Redesigning a nanobody against a VCBS domain-containing protein

The target is a VCBS domain-containing protein from Pseudomonadota: TNVVGVAKGTVPTGQNVTGNVNTAVNGEYGKIVLKADGSYTYELNNNDPRVNALLDGQQLKDTFTYTIRDADGDVSTTTITVTINGHTDGVPGVTVPDANG

The starting nanobody, numbered sequentially along its chain: QVKLEESGGGLVQAGGSLRLSCAASGRTASDYNMGWFRQTPGKERELVAAISPDGRGTHYADSVKGRFTISRDNAKSTVYLQMNSLKPEDTAVYYCAAWSLNDPALYWGPGTQVTVSS

Modelled complex:
Amino acid sequence: TNVVGVAKGTVPTGQNVTGNVNTAVNGEYGKIVLKADGSYTYELNNNDPRVNALLDGQQLKDTFTYTIRDADGDVSTTTITVTINGHTDGVPGVTVPDANG
Amino acid sequence: QVKLEESGGGLVQAGGSLRLSCAASGRTASDYNMGWFRQTPGKERELVAAISPDGRGTHYADSVKGRFTISRDNAKSTVYLQMNSLKPEDTAVYYCAAWSLNDPALYWGPGTQVTVSS
Repeated sequence: TNVVGVAKGTVPTGQNVTGNVNTAVNGEYGKIVLKADGSYTYELNNNDPRVNALLDGQQLKDTFTYTIRDADGDVSTTTITVTINGHTDGVPGVTVPDANG
Repeated sequence: QVKLEESGGGLVQAGGSLRLSCAASGRTASDYNMGWFRQTPGKERELVAAISPDGRGTHYADSVKGRFTISRDNAKSTVYLQMNSLKPEDTAVYYCAAWSLNDPALYWGPGTQVTVSS
């Protein structure tokens, strides 16, 4: 099972995405690199005013769509949402969801 | 759409006070975080102060804590920055901003100049 596509945002139901694996994809508040094995990194854009001014207890969400293909060639498309938390200890932080339970 | 217009800038002696206002028009501004940024030539805009939609959450840059106070009056769709004990290093163009947590919208005013003479 491999990731075969990554894109910013959501896509219409039934559509799949291809490409951008192992490369930086700009989201709304930062960028993601999603690897074929499903691992990923996210780099927050601390220069974004909305990120810089995010208050304690507030959150921003950055959503990406990805498609996986299994060994039989079947595809599944879903989303990953990165949560950016406001000023805990005066610095915005990122909490990522557990995409694989 | 939200339109923002700052007022209250000007020239003031060090140690003096100014009160900036930012009037919002368009959709209900009370749904937005609002705040003040400032910029000097050759530098990026920096956060000065921010306030939550209900007015209960605030944040200040370390350089202005204790001297500046942000507040909002949602009935008037206006956010204020009370600037006390002004220093020459507070000289900048001050921009009002509004942004949402629920969508990527970010709105800026045209800016107002604050000049603090020594």

All structures and binding effects here are computed, not measured.

Should W99N+L106V be considered a gain-of-binding variant? In the binder's CDR3 loop, Trp99 rests against target Arg50 and Ala53, and Leu106 against Pro49 and Arg50. No, predicted binding falls sharply, and no reliable pose emerges. Both replacements remove nonpolar surface that probably covers this short target helix.

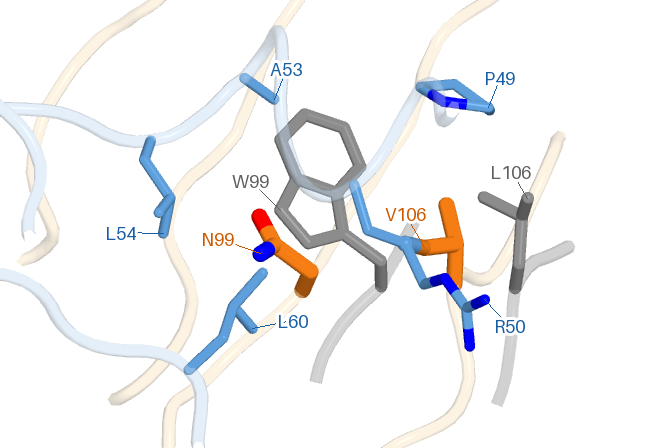
W99N+L106V near target Pro49, Arg50 and Ala53, with old side chains gray, new ones orange and target residues blue. Only one of the repeated predictions is pictured each time, with dashes for its possible hydrogen bonds; a bond that most other predictions lack is treated as absent in the text.

What does N33M+G57A+W99D do to binding? Besides Trp99, it replaces CDR1's Asn33, which hydrogen-bonds to target Gln58, and CDR2's Gly57, which grazes target Leu55. It severely impairs predicted binding, leaving the pose uncertain. Methionine cannot reproduce asparagine's hydrogen bonding, and aspartate lacks tryptophan's broad face, so either could contribute.

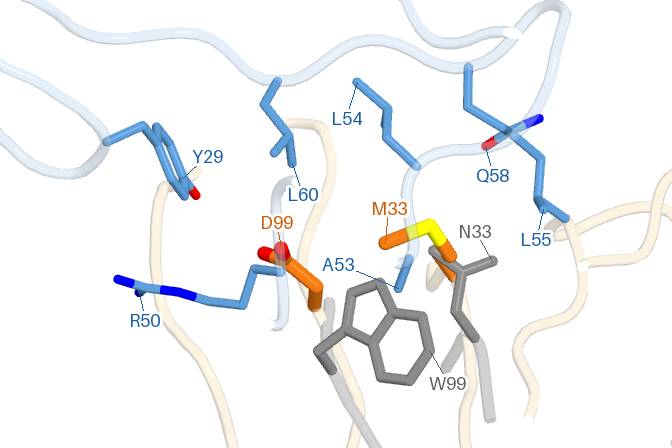
N33M and W99D with target Arg50, Ala53 and Gln58.

What is S52F+T58P likely to do? In CDR2, Ser52 brushes target Leu55 and Gln58, and Thr58 brushes Leu55. It likely diminishes binding greatly, and the model cannot place the binder with confidence. Phenylalanine may crowd the site, or proline may distort the backbone.

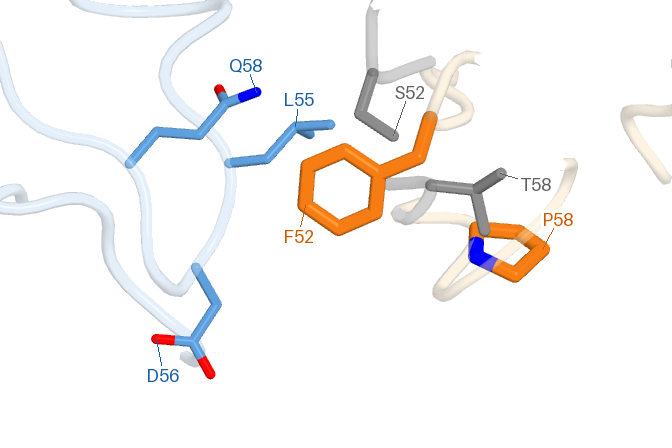
S52F+T58P with target Leu55, Asp56 and Gln58.

Does H59Q+W99E lose affinity? His59 in CDR2 just reaches target Leu55, while Trp99 covers Arg50 and Ala53. Yes, much predicted affinity is lost, with no dependable pose. An acid near the target's arginine sounds attractive, but charge may be a poor substitute for ring packing.

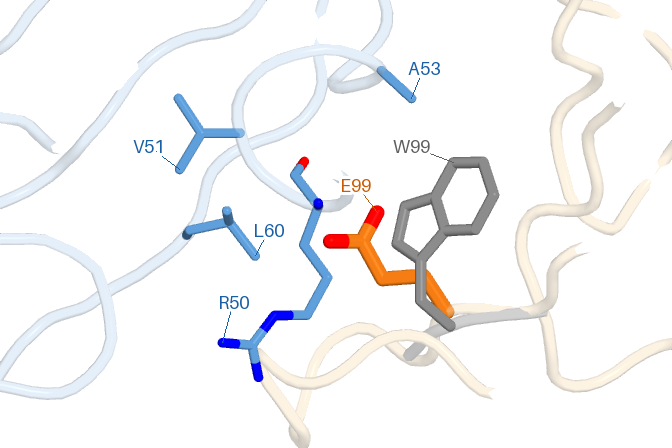
W99E laid onto the earlier pose, near target Arg50 and Ala53.

Would I51L+S100A+L101I make the binder better? Ile51 in CDR2 skims target Leu55; in CDR3, Ser100 skims Leu60, and Leu101 lies against Gln58 and Leu60. Probably not; it looks far worse, without a settled pose. These replacements are conservative, so exact shape may matter, though none can be singled out.

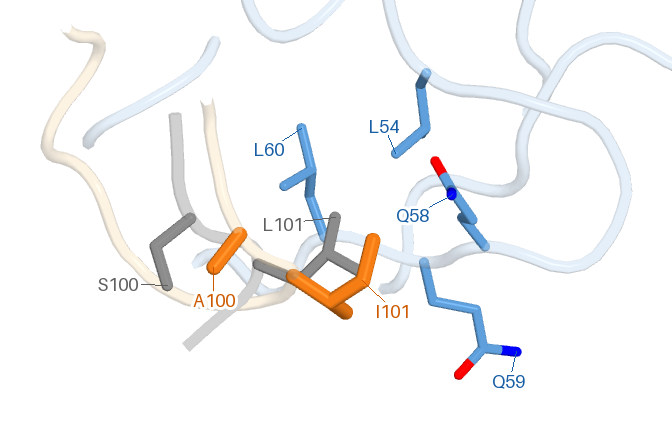
L101I and S100A with target Gln58 and Leu60.

Is D103N+L106A a gain-of-binding variant? CDR3's Asp103 lightly touches target Tyr29, and Leu106 meets Pro49 and Arg50. No, predicted binding drops steeply and the pose becomes unreliable. Alanine may leave a gap against the helix, though the lost charge at 103 could also count.

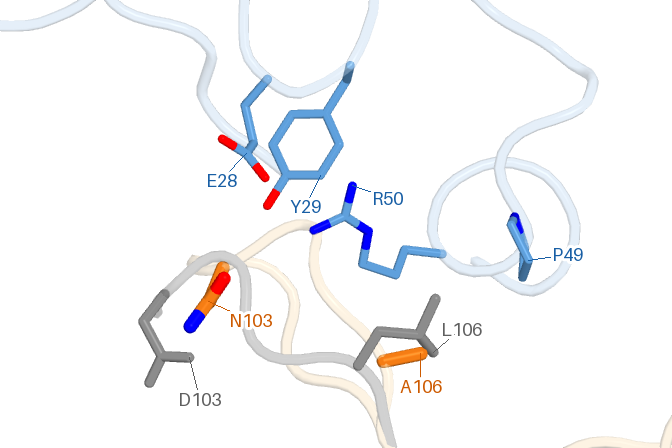
L106A+D103N laid onto the earlier pose, near target Tyr29, Pro49 and Arg50.

How does I51L+T58W+L106Y affect binding? Ile51 and Thr58 sit at the fringe of target Leu55, and Leu106 against Pro49 and Arg50. It badly impairs predicted binding, again with no trustworthy pose. Both smaller and larger residues at 106 have now accompanied losses, suggesting a snug fit for leucine, but other replacements were always present.

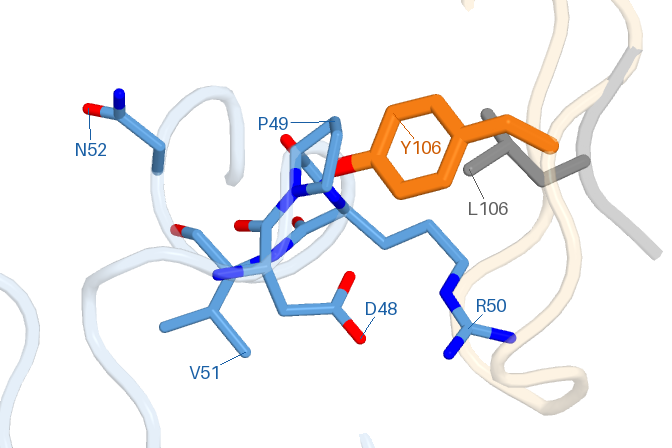
L106Y laid onto the earlier pose, near target Pro49 and Arg50.

What is S100K+L101A likely to do? Ser100 grazes target Leu60, and Leu101 leans on Gln58 and Leu60. It likely diminishes binding, and the pose is uncertain. Alanine may give up useful packing, while lysine brings a charge near a greasy side chain.

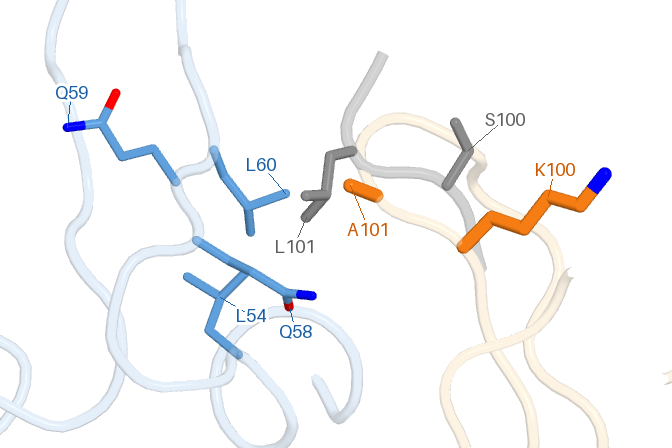
L101A+S100K with target Gln58 and Leu60.

Does G57M+A105S lose affinity? Binder Gly57 hardly touches target Leu55, and CDR3's Ala105 hardly touches Arg50. No, predicted affinity is about the same. Met57 settles against Leu55 and Asp56, while Ser105 stays marginal. The added contact may be too peripheral to matter.

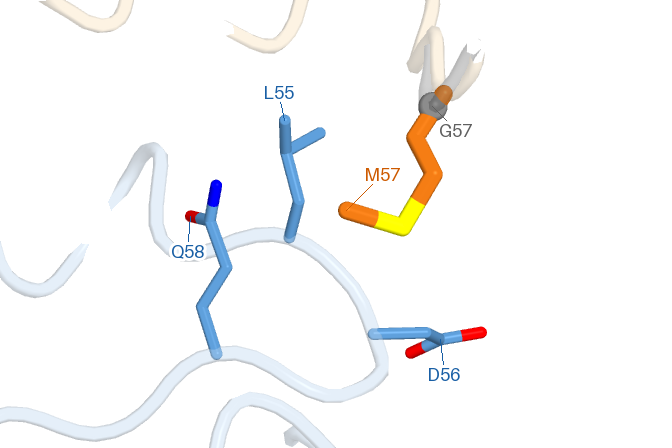
G57M with target Leu55 and Asp56.

Would G57R make the binder better? The glycine it replaces only brushes target Leu55. Probably not; it looks essentially unchanged. Arg57 forms a salt bridge with target Asp56 and a hydrogen bond to its backbone. Such bonds may barely repay the cost of displacing water and restraining a flexible side chain.

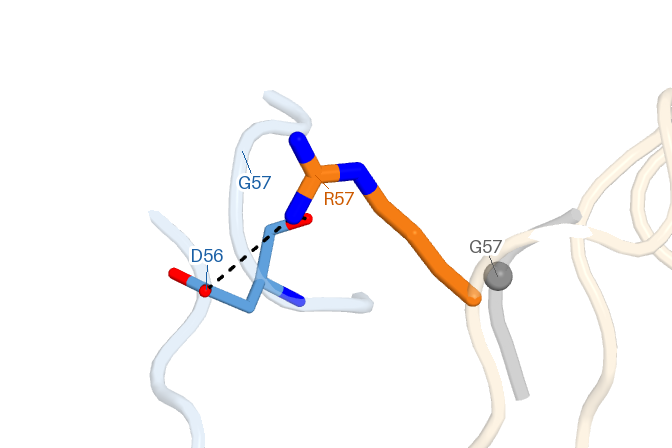
G57R with target Asp56 and Gly57.

Should I51V+W99S count as a gain-of-binding variant? Ile51 skims target Leu55, and Trp99 presses on Arg50 and Ala53. No, the predicted loss is large, with no credible pose. Every polar residue tried at 99 has accompanied such a loss, hinting that nonpolar bulk is needed, although none was tested alone.

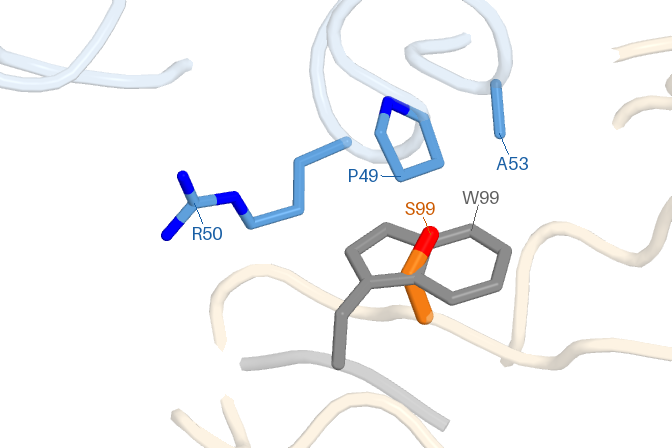
W99S with target Pro49, Arg50 and Ala53.

What does P104Y do to binding? In the best design so far, still the starting one, CDR3's Pro104 rests on target Glu28, and its backbone hydrogen-bonds to Arg50. The replacement enhances predicted binding and is carried forward. Tyr104 keeps both contacts and also reaches target Tyr29, so wider packing by its ring probably explains the gain.

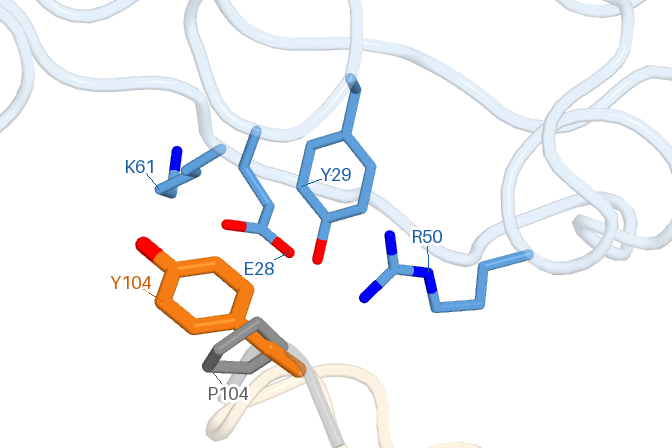
P104Y with target Glu28, Tyr29 and Arg50.

What is G57Y likely to do, now that Tyr104 is in place? Binder Gly57 grazes target Leu55. It likely diminishes binding. Tyr57 also only grazes Leu55, and the contacts do not explain the decline.

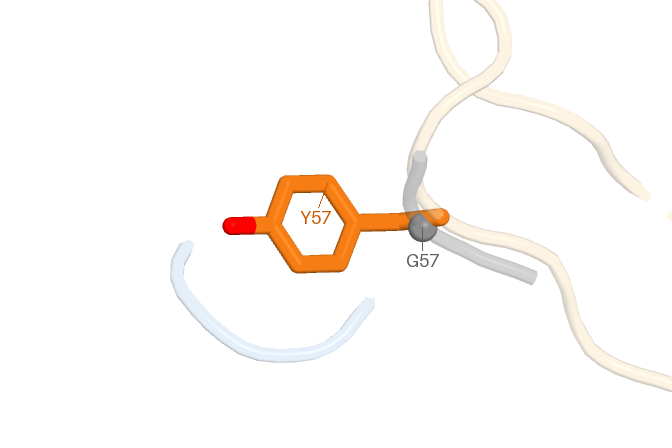
G57Y, with no target residue close enough to be drawn.

Does S52T+H59S lose affinity? Ser52 brushes target Leu55 and Gln58, and His59 brushes Leu55 and Gly90. No, predicted affinity is roughly preserved, and the Tyr104 design stays ahead by default. Both new residues nestle against Leu55, but as with Met57, extra contact there seems to buy little.

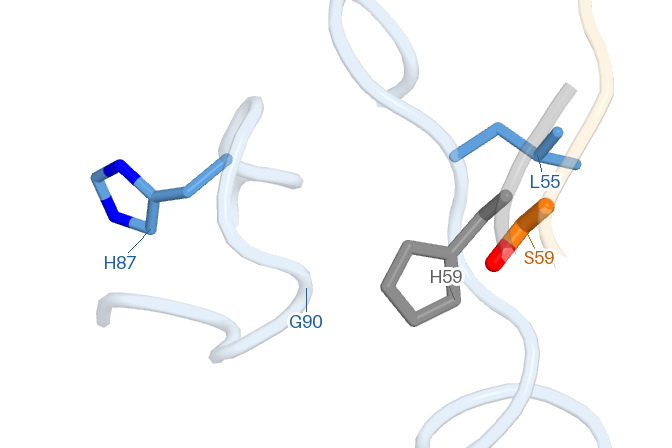
H59S with target Leu55, His87 and Gly90.

Would N102T+Y104F make the binder better? CDR3's Asn102 has no steady target contact, while Tyr104 lies on target Glu28 and Tyr29 and bonds to Arg50 through its backbone. Probably, yes, and both replacements are kept. Phe104 makes the same contacts and Thr102 still has no steady partner. The hydroxyl at 104 seems dispensable, but the contacts reveal neither why this helps nor which replacement is responsible.

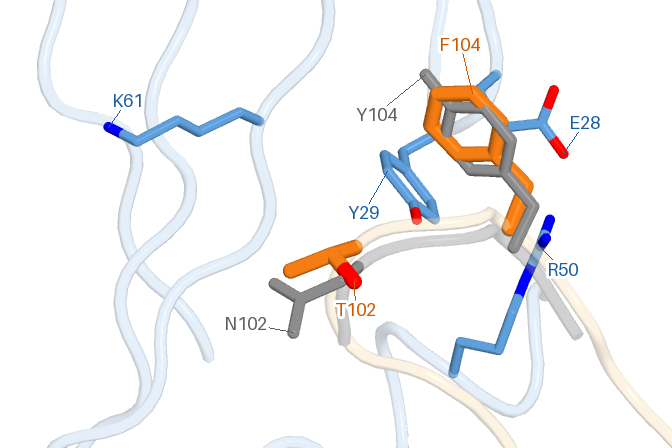
Y104F+N102T with target Glu28, Tyr29 and Arg50.

Is G57R+F104P a gain-of-binding variant? In the best design so far, Gly57 skims target Leu55, and Phe104 spans Glu28 and Tyr29, its backbone bonded to Arg50. No, it is predicted to lose binding. Arg57 hydrogen-bonds to the backbone of target Asp56 and touches target Gly57. Pro104 keeps Glu28 and the Arg50 bond but gives up Tyr29, the likelier cause since G57R was neutral earlier.

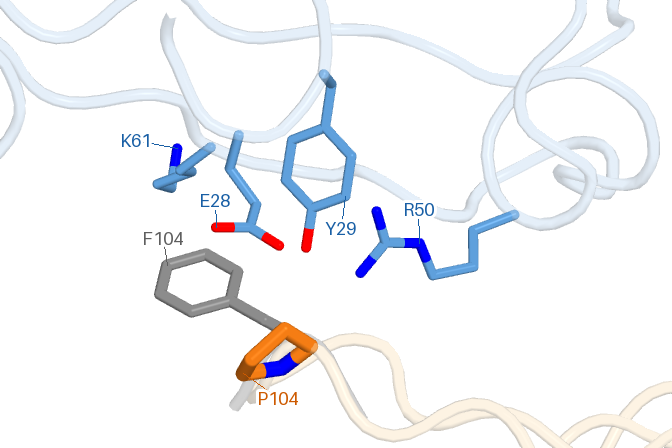
F104P with target Glu28, Tyr29 and Arg50.

What does G57R+F104P+A105G do to binding? It replaces the same Gly57 and Phe104, plus Ala105, which just reaches target Arg50. It strongly impairs predicted binding. Arg57 lies against target Asp56 and bonds to its backbone, Gly105 only brushes Arg50, and Pro104 retains Glu28 alone, without the Arg50 hydrogen bond. Only A105G differs from the previous round, so glycine seems costly in this setting, perhaps by loosening the loop.

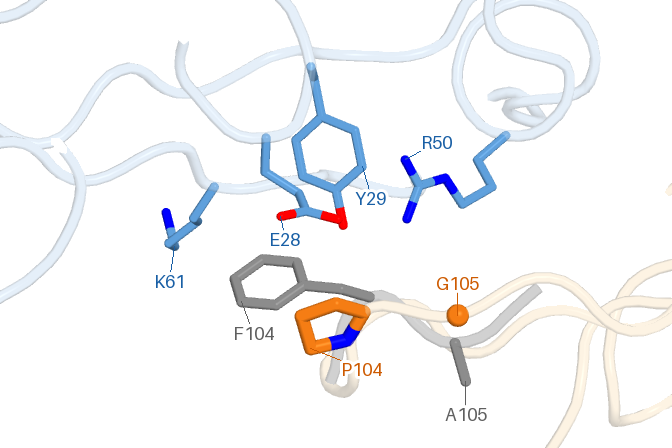
F104P and A105G with target Glu28, Tyr29 and Arg50.

What is F104P likely to do on its own? Phe104 covers target Glu28 and Tyr29 and has its backbone bond to Arg50. It likely diminishes binding. Pro104 preserves everything but the Tyr29 contact, which supports the idea that the aromatic ring's reach is useful.

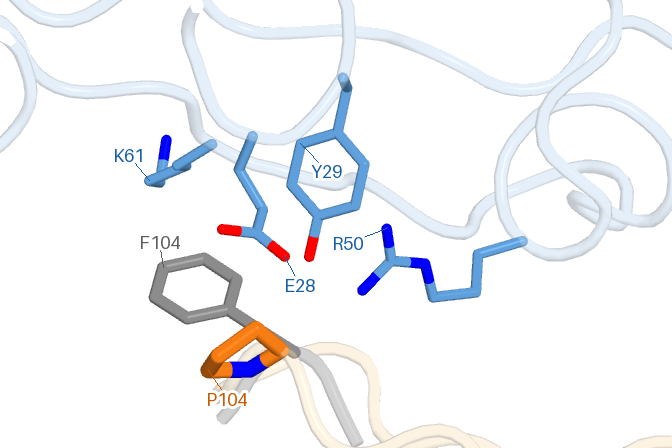
F104P with target Glu28, Tyr29 and Arg50.

Does W99F+F104P+A105G lose affinity? Trp99 rests on target Arg50 and Ala53, Phe104 engages Glu28, Tyr29 and Arg50, and Ala105 grazes Arg50. No, it gains predicted affinity, and all three replacements are kept. Phe99 holds the same partners, Pro104 keeps only Glu28, and Gly105 brushes Glu28 and Arg50. Elsewhere, binder Ala50 now meets target Ala53, while Leu101 leaves Leu60. Since F104P+A105G fared badly alongside G57R, the smaller ring at 99 may let the binder sit differently on the helix, but W99F was never tested alone.

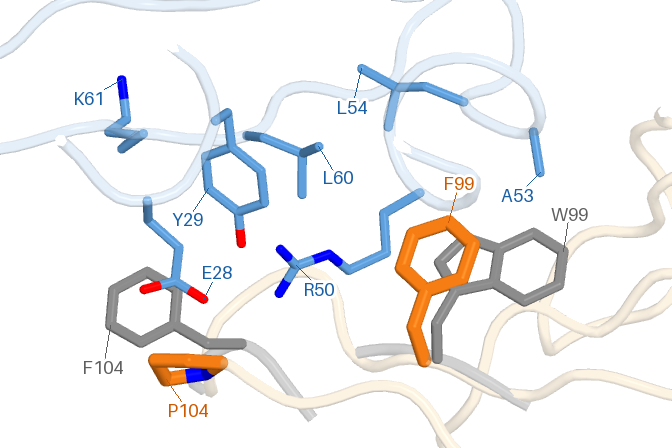
F104P and W99F with target Glu28, Tyr29, Arg50 and Ala53.

This is the best design overall, differing from the start by W99F+N102T+A105G. It is predicted to bind far better, with moderate confidence in the modelled interface.

Its sequence is: QVKLEESGGGLVQAGGSLRLSCAASGRTASDYNMGWFRQTPGKERELVAAISPDGRGTHYADSVKGRFTISRDNAKSTVYLQMNSLKPEDTAVYYCAAFSLTDPGLYWGPGTQVTVSS

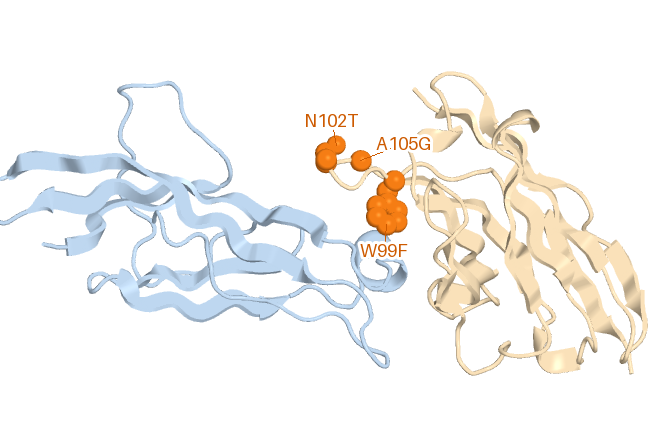
The final complex, with the target pale blue, the binder pale orange and side chains that differ from the start as orange spheres.

So what does this target want? The predictions favor nonpolar cover over its helix from Pro49 to Ala53. That means an aromatic ring at binder position 99, phenylalanine in the best design, and leucine at 106, supported by Ala50 and the framework's Phe37, Leu47 and Trp108. Binder Asn33 supplies a hydrogen bond to target Gln58, Leu101 packs beside it, and His59 meets target His87.

Position 104, against target Glu28, depends on context. With Trp99, the predictions favor an aromatic ring that reaches Tyr29, yet proline serves in the design with Phe99 and Gly105. They offer no reward for added contacts around target Leu55 and Asp56, and they disfavor tyrosine at binder position 57. On the weaker evidence of combined replacements, they also argue against polar or acidic residues at 99 and against replacing Leu101 or Leu106.